The target is a DUF83 domain-containing protein from Sulfolobus spindle-shaped virus: MKMHIGSGLHMRLQSLLRKHGFETEVRVQRKTALGFQIVGRIDVYDKEENTIYELKYTHNDKLDSVRLNNYLRQLNYYIEMANAMKGYLVIVHANGSVEEIKRDWAETDLEKRANAFGIYVEENTLPPKKSRPDAECIECPFYNFCWGKL

The starting design is a 91-residue minibinder: MKRKKPAKIVIKFPPSEGGGENAALIIASYLLTLLSRGEREDVTVQFRGNDDGNITLTVSYGDEEDVIEITSEELEELAEELEEEEEEEEE

Modelled complex:
Amino acid sequence: MKMHIGSGLHMRLQSLLRKHGFETEVRVQRKTALGFQIVGRIDVYDKEENTIYELKYTHNDKLDSVRLNNYLRQLNYYIEMANAMKGYLVIVHANGSVEEIKRDWAETDLEKRANAFGIYVEENTLPPKKSRPDAECIECPFYNFCWGKL
Amino acid sequence: MKRKKPAKIVIKFPPSEGGGENAALIIASYLLTLLSRGEREDVTVQFRGNDDGNITLTVSYGDEEDVIEITSEELEELAEELEEEEEEEEE
């Protein structure tokens, strides 16, 4: 679910969750050993169970495997950054079905990727060239830097 | 080990012209089921359609009760946010 609060319903649901031990739209951040700062925002965090919930909506009956893997990688990044015990990717389909996919805490490649990107930014250089964005690029937090140079 | 029973949700919606409004209510319902996760008390969620087209959610847990009124406009707003999110992610 997007973090931009545009409806009163969304805010009231978040308020109810907060009364019951949840936090919503939680900012997380980490600094790498090289000093680069990584930031993220978690949809729902259960403080009592130390558990993250990330919600995604799709029109498709099934999410393609590339997009699914990218969502799960992002979830594990958030689990590591928040030092959560576990997290769920929650996929809400237009047909009304809801799918939960669990991930436990695990070390990720987040710091490695953040350091590599930070070095490019500091040296005012571009990453190695690709002829066009691929699926990994589309999910990358640096997509607009690489491809959306307008 | 989790031994809490799941929240019971009975949802009856009038026919909708947009699937996004149904998804918005499904997301709201899912979020409400989280209130019973872990060692929390059981939660009962009831939906009631009002004559003006609004929906009343009654959330009961323990001795407490919360009431949430949902207008059709609020449902459309959430549905539009969901559609914008998916469009940005499809290429």

The binder's first helix lies across a hydrophobic target surface that includes L13, L17, F22 and V92, bordered by acidic D46, E48 and E100. Its second helix reaches target Y57, H59 and Y71. Nothing here comes from a binding experiment: every structure and every outcome is predicted.

Is the combination L25→I, R37→I and E90→Q neutral for predicted binding? No, it is severely detrimental. Binder R37, in the first helix, originally hydrogen-bonds to target Y53 and forms a salt bridge with E100, while the other two positions make little or no contact. Isoleucine can form neither bond, which may explain the loss, but the variant cannot be placed reliably and no mutation is tested alone.

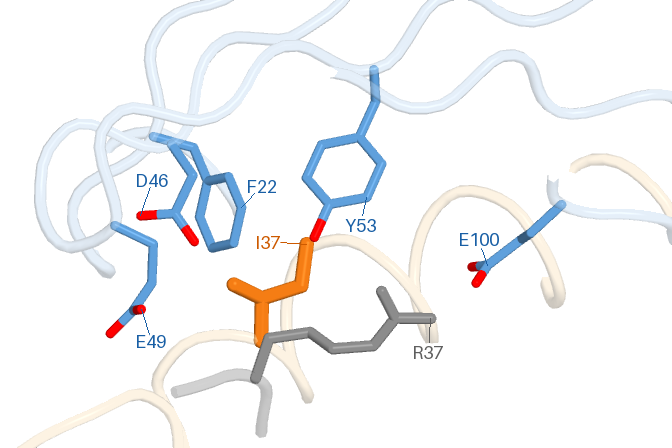
R37→I overlaid on the earlier pose near target Y53 and E100, with the old side chain gray, the new one orange and target residues blue. These views use one predicted model apiece and draw its polar contacts as dashes; the text goes by what most predictions agree on, which may be fewer bonds.

Do G20→K, A28→G and E83→A compromise recognition of the target? No, predicted recognition is about the same. In the first helix, position 20 has little contact to lose, and G28 gives up target L13. In the second, A83 loses hydrogen bonds to target Y57 and H59 but rests against Y57. The binder shifts, perhaps compensating, and the starting design is retained.

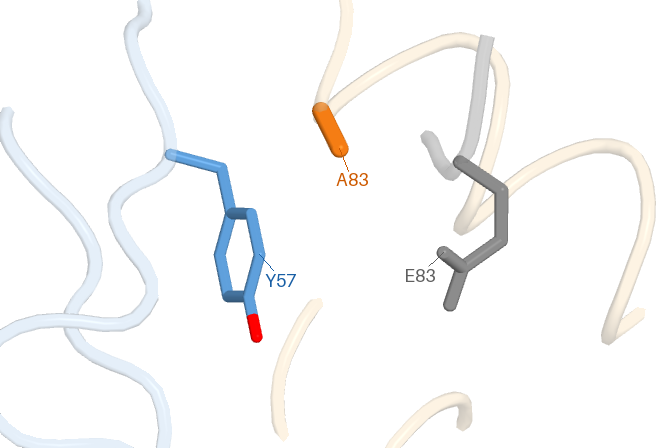
E83→A beside target Y57, with the old binder overlaid on the new pose.

Would you expect L35→K, Y61→I and D66→G to hold the target more firmly? The prediction is far less firmly, with no dependable placement. Binder L35 normally nestles against target L16, L17 and H20, while strand residues Y61 and D66 bond to target H20 and K19, respectively. Putting a charge beside leucines while removing both polar partners is a plausible cause.

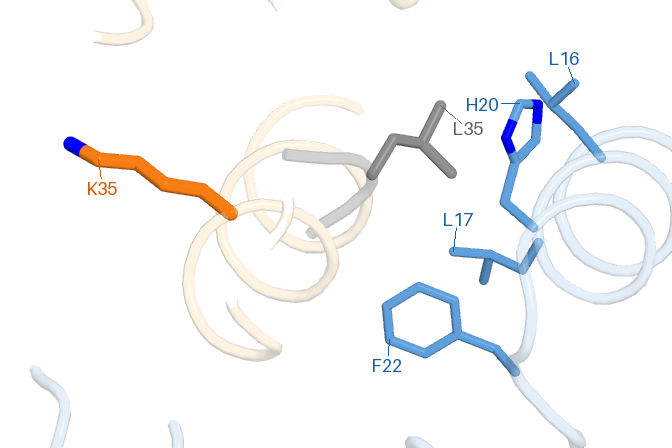
L35→K overlaid on the earlier pose among target L16, L17, H20 and F22.

Following R40→N, E81→K and E88→L, how does the variant compare with the best design so far? It is predicted to bind worse, and its position is uncertain. Binder R40 originally reaches from a loop to form salt bridges with target D46 and E48, and binder E88 pairs with target K2; binder E81 is peripheral. Neutral asparagine and leucine cannot preserve those charge pairs, which probably contributes.

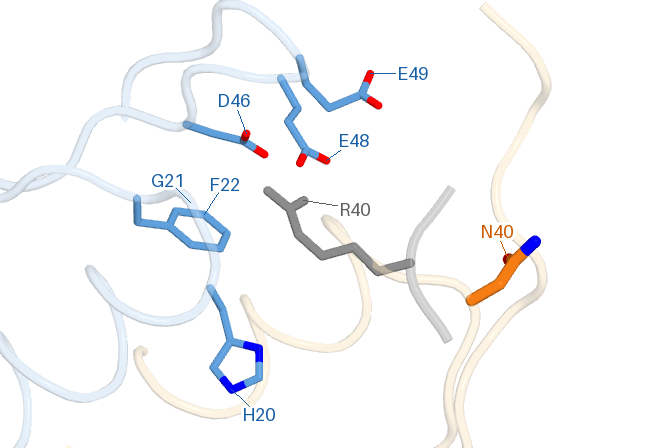
R40→N near target H20, F22, D46 and E48.

Is the variant with L34→K, R40→L and L82→I a stronger binder? No, it is computed to be much weaker and finds no convincing orientation. Binder L34 had lain against target F22 and Y53, and binder L82 against target Y57. Lysine brings charge to an aromatic patch, while leucine removes it beside two target acids. Either mismatch could matter, as could the new branching at 82.

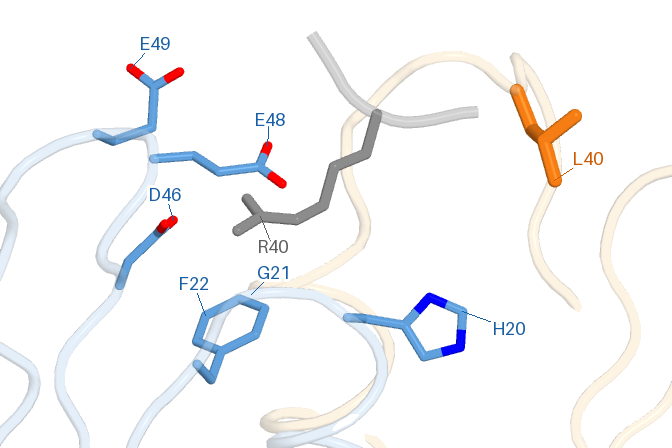
R40→L overlaid on the earlier pose near target F22, D46 and E48.

Can you tell whether A28→M, L35→A and E91→D compromise binding? Predicted binding is essentially intact, though the mutations are not kept. Binder M28 reaches target L9 in place of L13, A35 touches target H20 and F22, and the terminal D91 makes no lasting contact. Nearby binder leucines pick up target V44 and L16, possibly offsetting the smaller side chain. Binder R37 also loses its salt bridge, so that bond appears dispensable here.

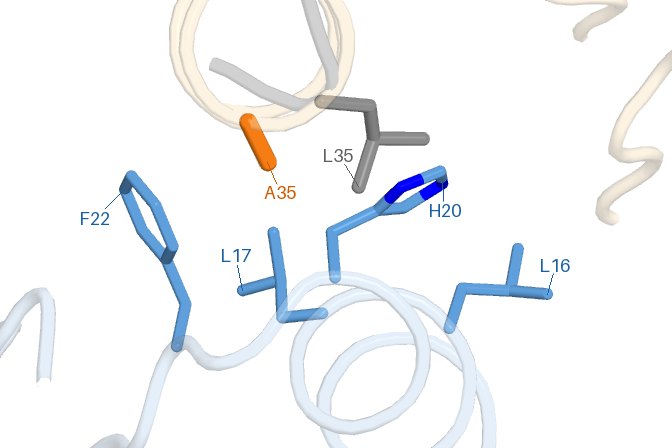
L35→A among target L16, L17, H20 and F22.

Are K2→W, E69→V and E86→T neutral as far as binding goes? Yes, roughly neutral in the prediction. Binder V69 keeps the hydrogen bond to target R12, understandably, since it uses the binder's backbone. Binder T86 loses hydrogen bonds to target T58 and H59 but sits against Y57 and H59, and the tryptophan finds no stable partner. The starting design stays.

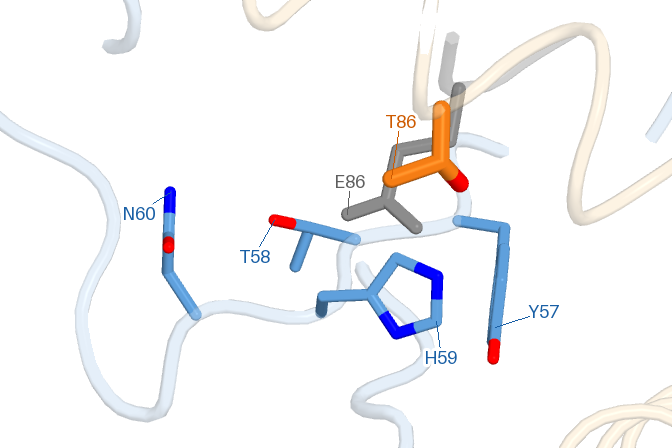
E86→T beside target Y57, T58, H59 and N60.

Does recognition suffer with L32→M, R40→L and E81→S? Yes, predicted recognition is badly compromised, leaving no trustworthy complex. Binder L32 had touched target L13, and binder E81 only grazed the surface. Methionine preserves hydrophobic character, so suspicion falls on losing the arginine beside target D46 and E48, though that mutation is not isolated.

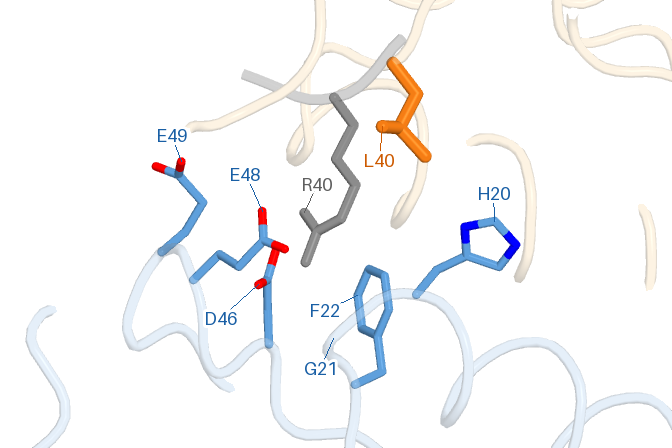
R40→L superimposed on the earlier pose beside target H20, D46 and E48.

Might A28→G, E69→F and E83→Y leave the target more firmly bound? No, the modelled hold is far less firm. All three positions have tolerated mutation, including this same glycine. The novelty is aromatic bulk, at 69 near target R12 and at 83 near target Y57 and H59. The rings may fit poorly, but without a reliable placement the contacts cannot tell us.

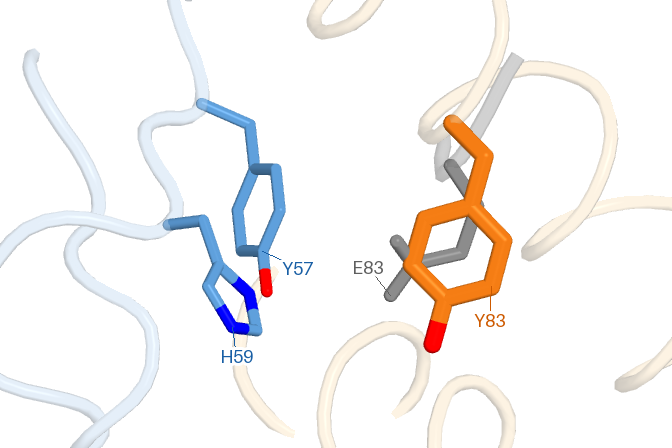
E83→Y beside target Y57 and H59.

After E85→Q, E86→D and E89→D, how does binding compare? It is predicted to be better, and this variant becomes the best design so far. Along the second helix, Q85 leaves target M1 and K2 for K56 and the backbone of Y57. Binder D86 keeps hydrogen bonds to target H59 and adds a salt bridge with R67, which binder E90 now also engages. Binder D89 still bonds to target Y71. Shorter acids may fit this polar patch more closely, but credit belongs to the set.

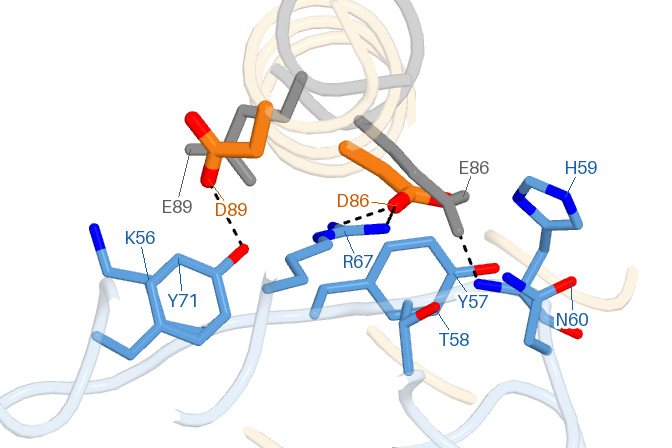
E86→D and E89→D near target T58, H59, R67 and Y71.

Does adding K4→R, R37→I and E90→Q make a stronger binder? No, it is predicted to be far weaker. Binder R4 gains a salt bridge with target E100, but I37 loses that partner and only brushes Y53. Binder Q90 touches target R67 without the charge pairing, and binder R40 lets go of target D46. One new bridge apparently cannot repay these losses.

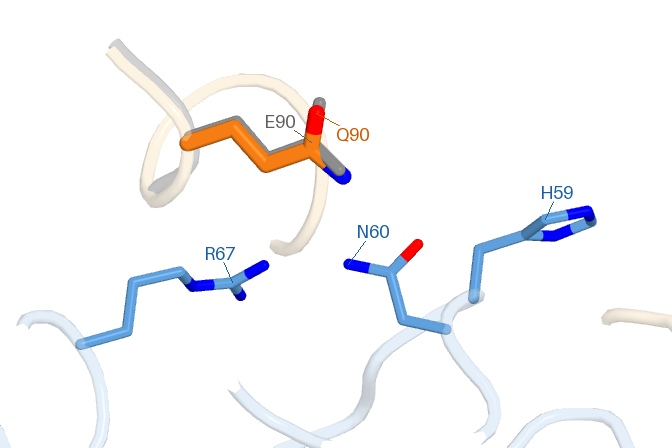
E90→Q near target H59, N60 and R67.

Would you say L32→F, R40→K and E77→Q compromise binding? Yes, computed binding falls sharply. Binder F32 loses target L13, binder L35 loses target L16 and L17, and position 77 remains marginal. Binder K40 keeps its charge yet holds no target residue consistently. Charge alone may be insufficient there, or the larger phenylalanine may unsettle the helix.

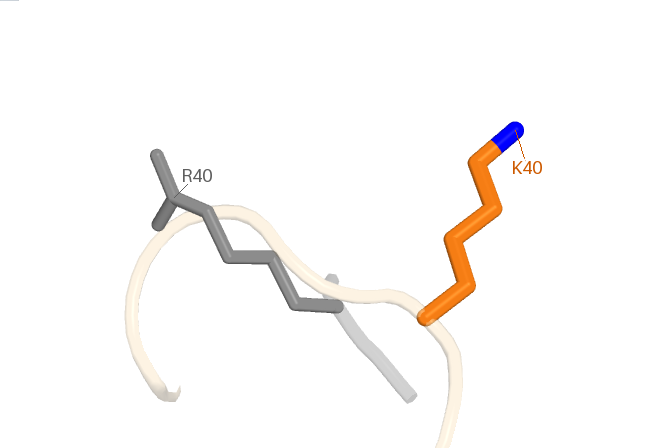
R40→K, with the old binder overlaid on the new pose.

Is the set R3→Y, G38→K and I70→M a neutral change? No, it is predicted to be beneficial, and all three are carried forward. Where glycine offered almost nothing, K38 in the first helix lies along target G21 and F22 and forms salt bridges with D46 and E48. Lysine's hydrocarbon stem and charged tip seem well suited to this mixed surface. Binder Y3, at a previously unengaged strand position, pairs backbone to backbone with target V98, while M70 maintains contact with target L9. The whole binder shifts too, so no single cause stands out.

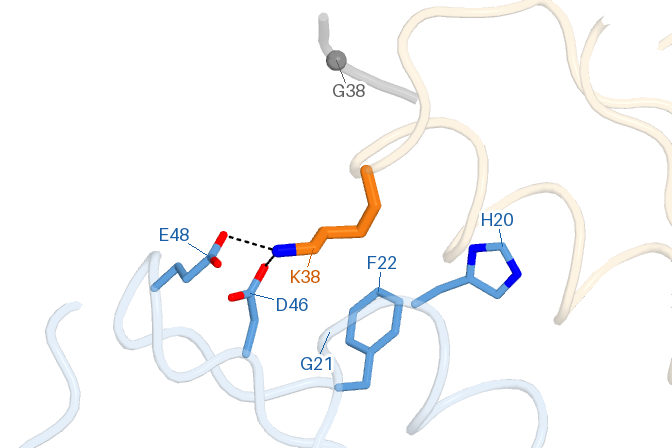
G38→K near target G21, F22, D46 and E48, with the old binder overlaid on the new pose.

Do K4→R, L25→I and R37→I compromise recognition? Yes, modelled recognition declines. Binder I37 still touches target Y53 but loses Y88 and the bridge to E100. Binder I25 loosens from target N95 and G96, and R4 merely skims target V98. Both isoleucines branch close to the backbone and may lack the reach of the residues they replace.

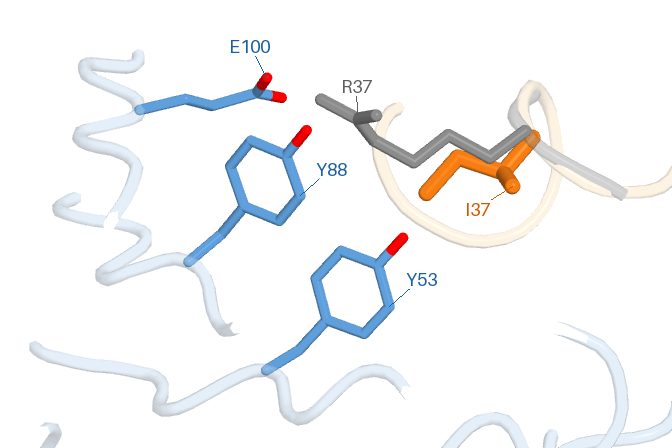
R37→I beside target Y53, Y88 and E100.

Do you suppose K5→E, I26→A and E90→Q grip the target more firmly than the best design so far? No, about as firmly by prediction, and they are not adopted. Binder A26 loses target V92 but keeps Y57, Q90 gives up a hydrogen bond to target N60, and loop position 5 was scarcely involved. These lost contacts appear to contribute little here.

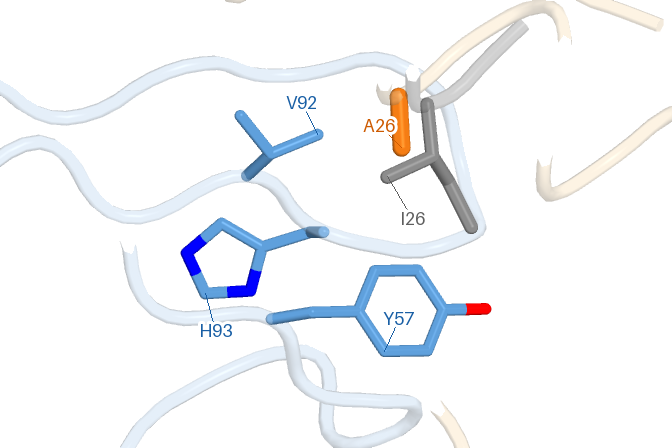
I26→A near target Y57, V92 and H93.

The best design overall, predicted to bind far better than the start, carries R3→Y, G38→K, I70→M, E85→Q, E86→D and E89→D: MKYKKPAKIVIKFPPSEGGGENAALIIASYLLTLLSRKEREDVTVQFRGNDDGNITLTVSYGDEEDVIEMTSEELEELAEELEEQDEEDEE

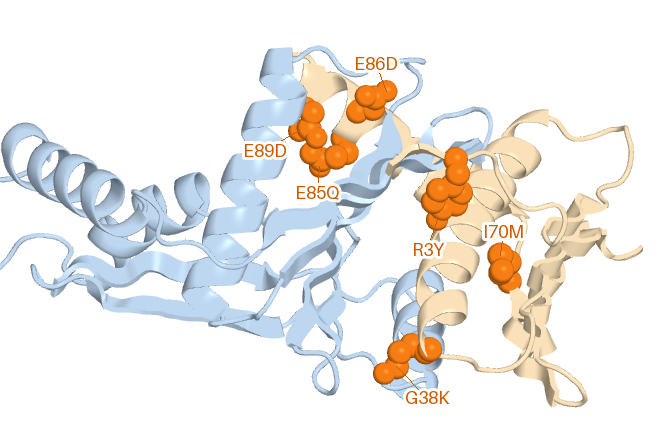
The final complex, with the target pale blue, the binder pale orange and side chains that differ from the start as orange spheres.

What, then, does this target want? The predictions favor a hydrophobic face on the first helix, with binder I27, Y30, L31 and L34 covering target L13, L16, L17, F22 and L55. Beside it they favor long, positive side chains: binder R37 against target Y53 and E100, and binder K38 at target D46 and E48, the acids that binder R40 serves in the earlier pose.

On the second helix, they favor short acids at 86 and 89, introduced together with Q85, facing target H59, R67 and Y71. The binder's strands add backbone hydrogen bonds at 3 and 69, while Y61 and D66 supply polar partners for target H20 and K19.

Smaller residues at binder 26, 28, 35 and 83 are tolerated in the combinations tried. The predictions argue against isoleucine at 37, replacing R40 while it holds the acidic patch, lysine at 34 or 35, and aromatic rings at 69 and 83 together. Each of these warnings is an inference from mutations made in groups.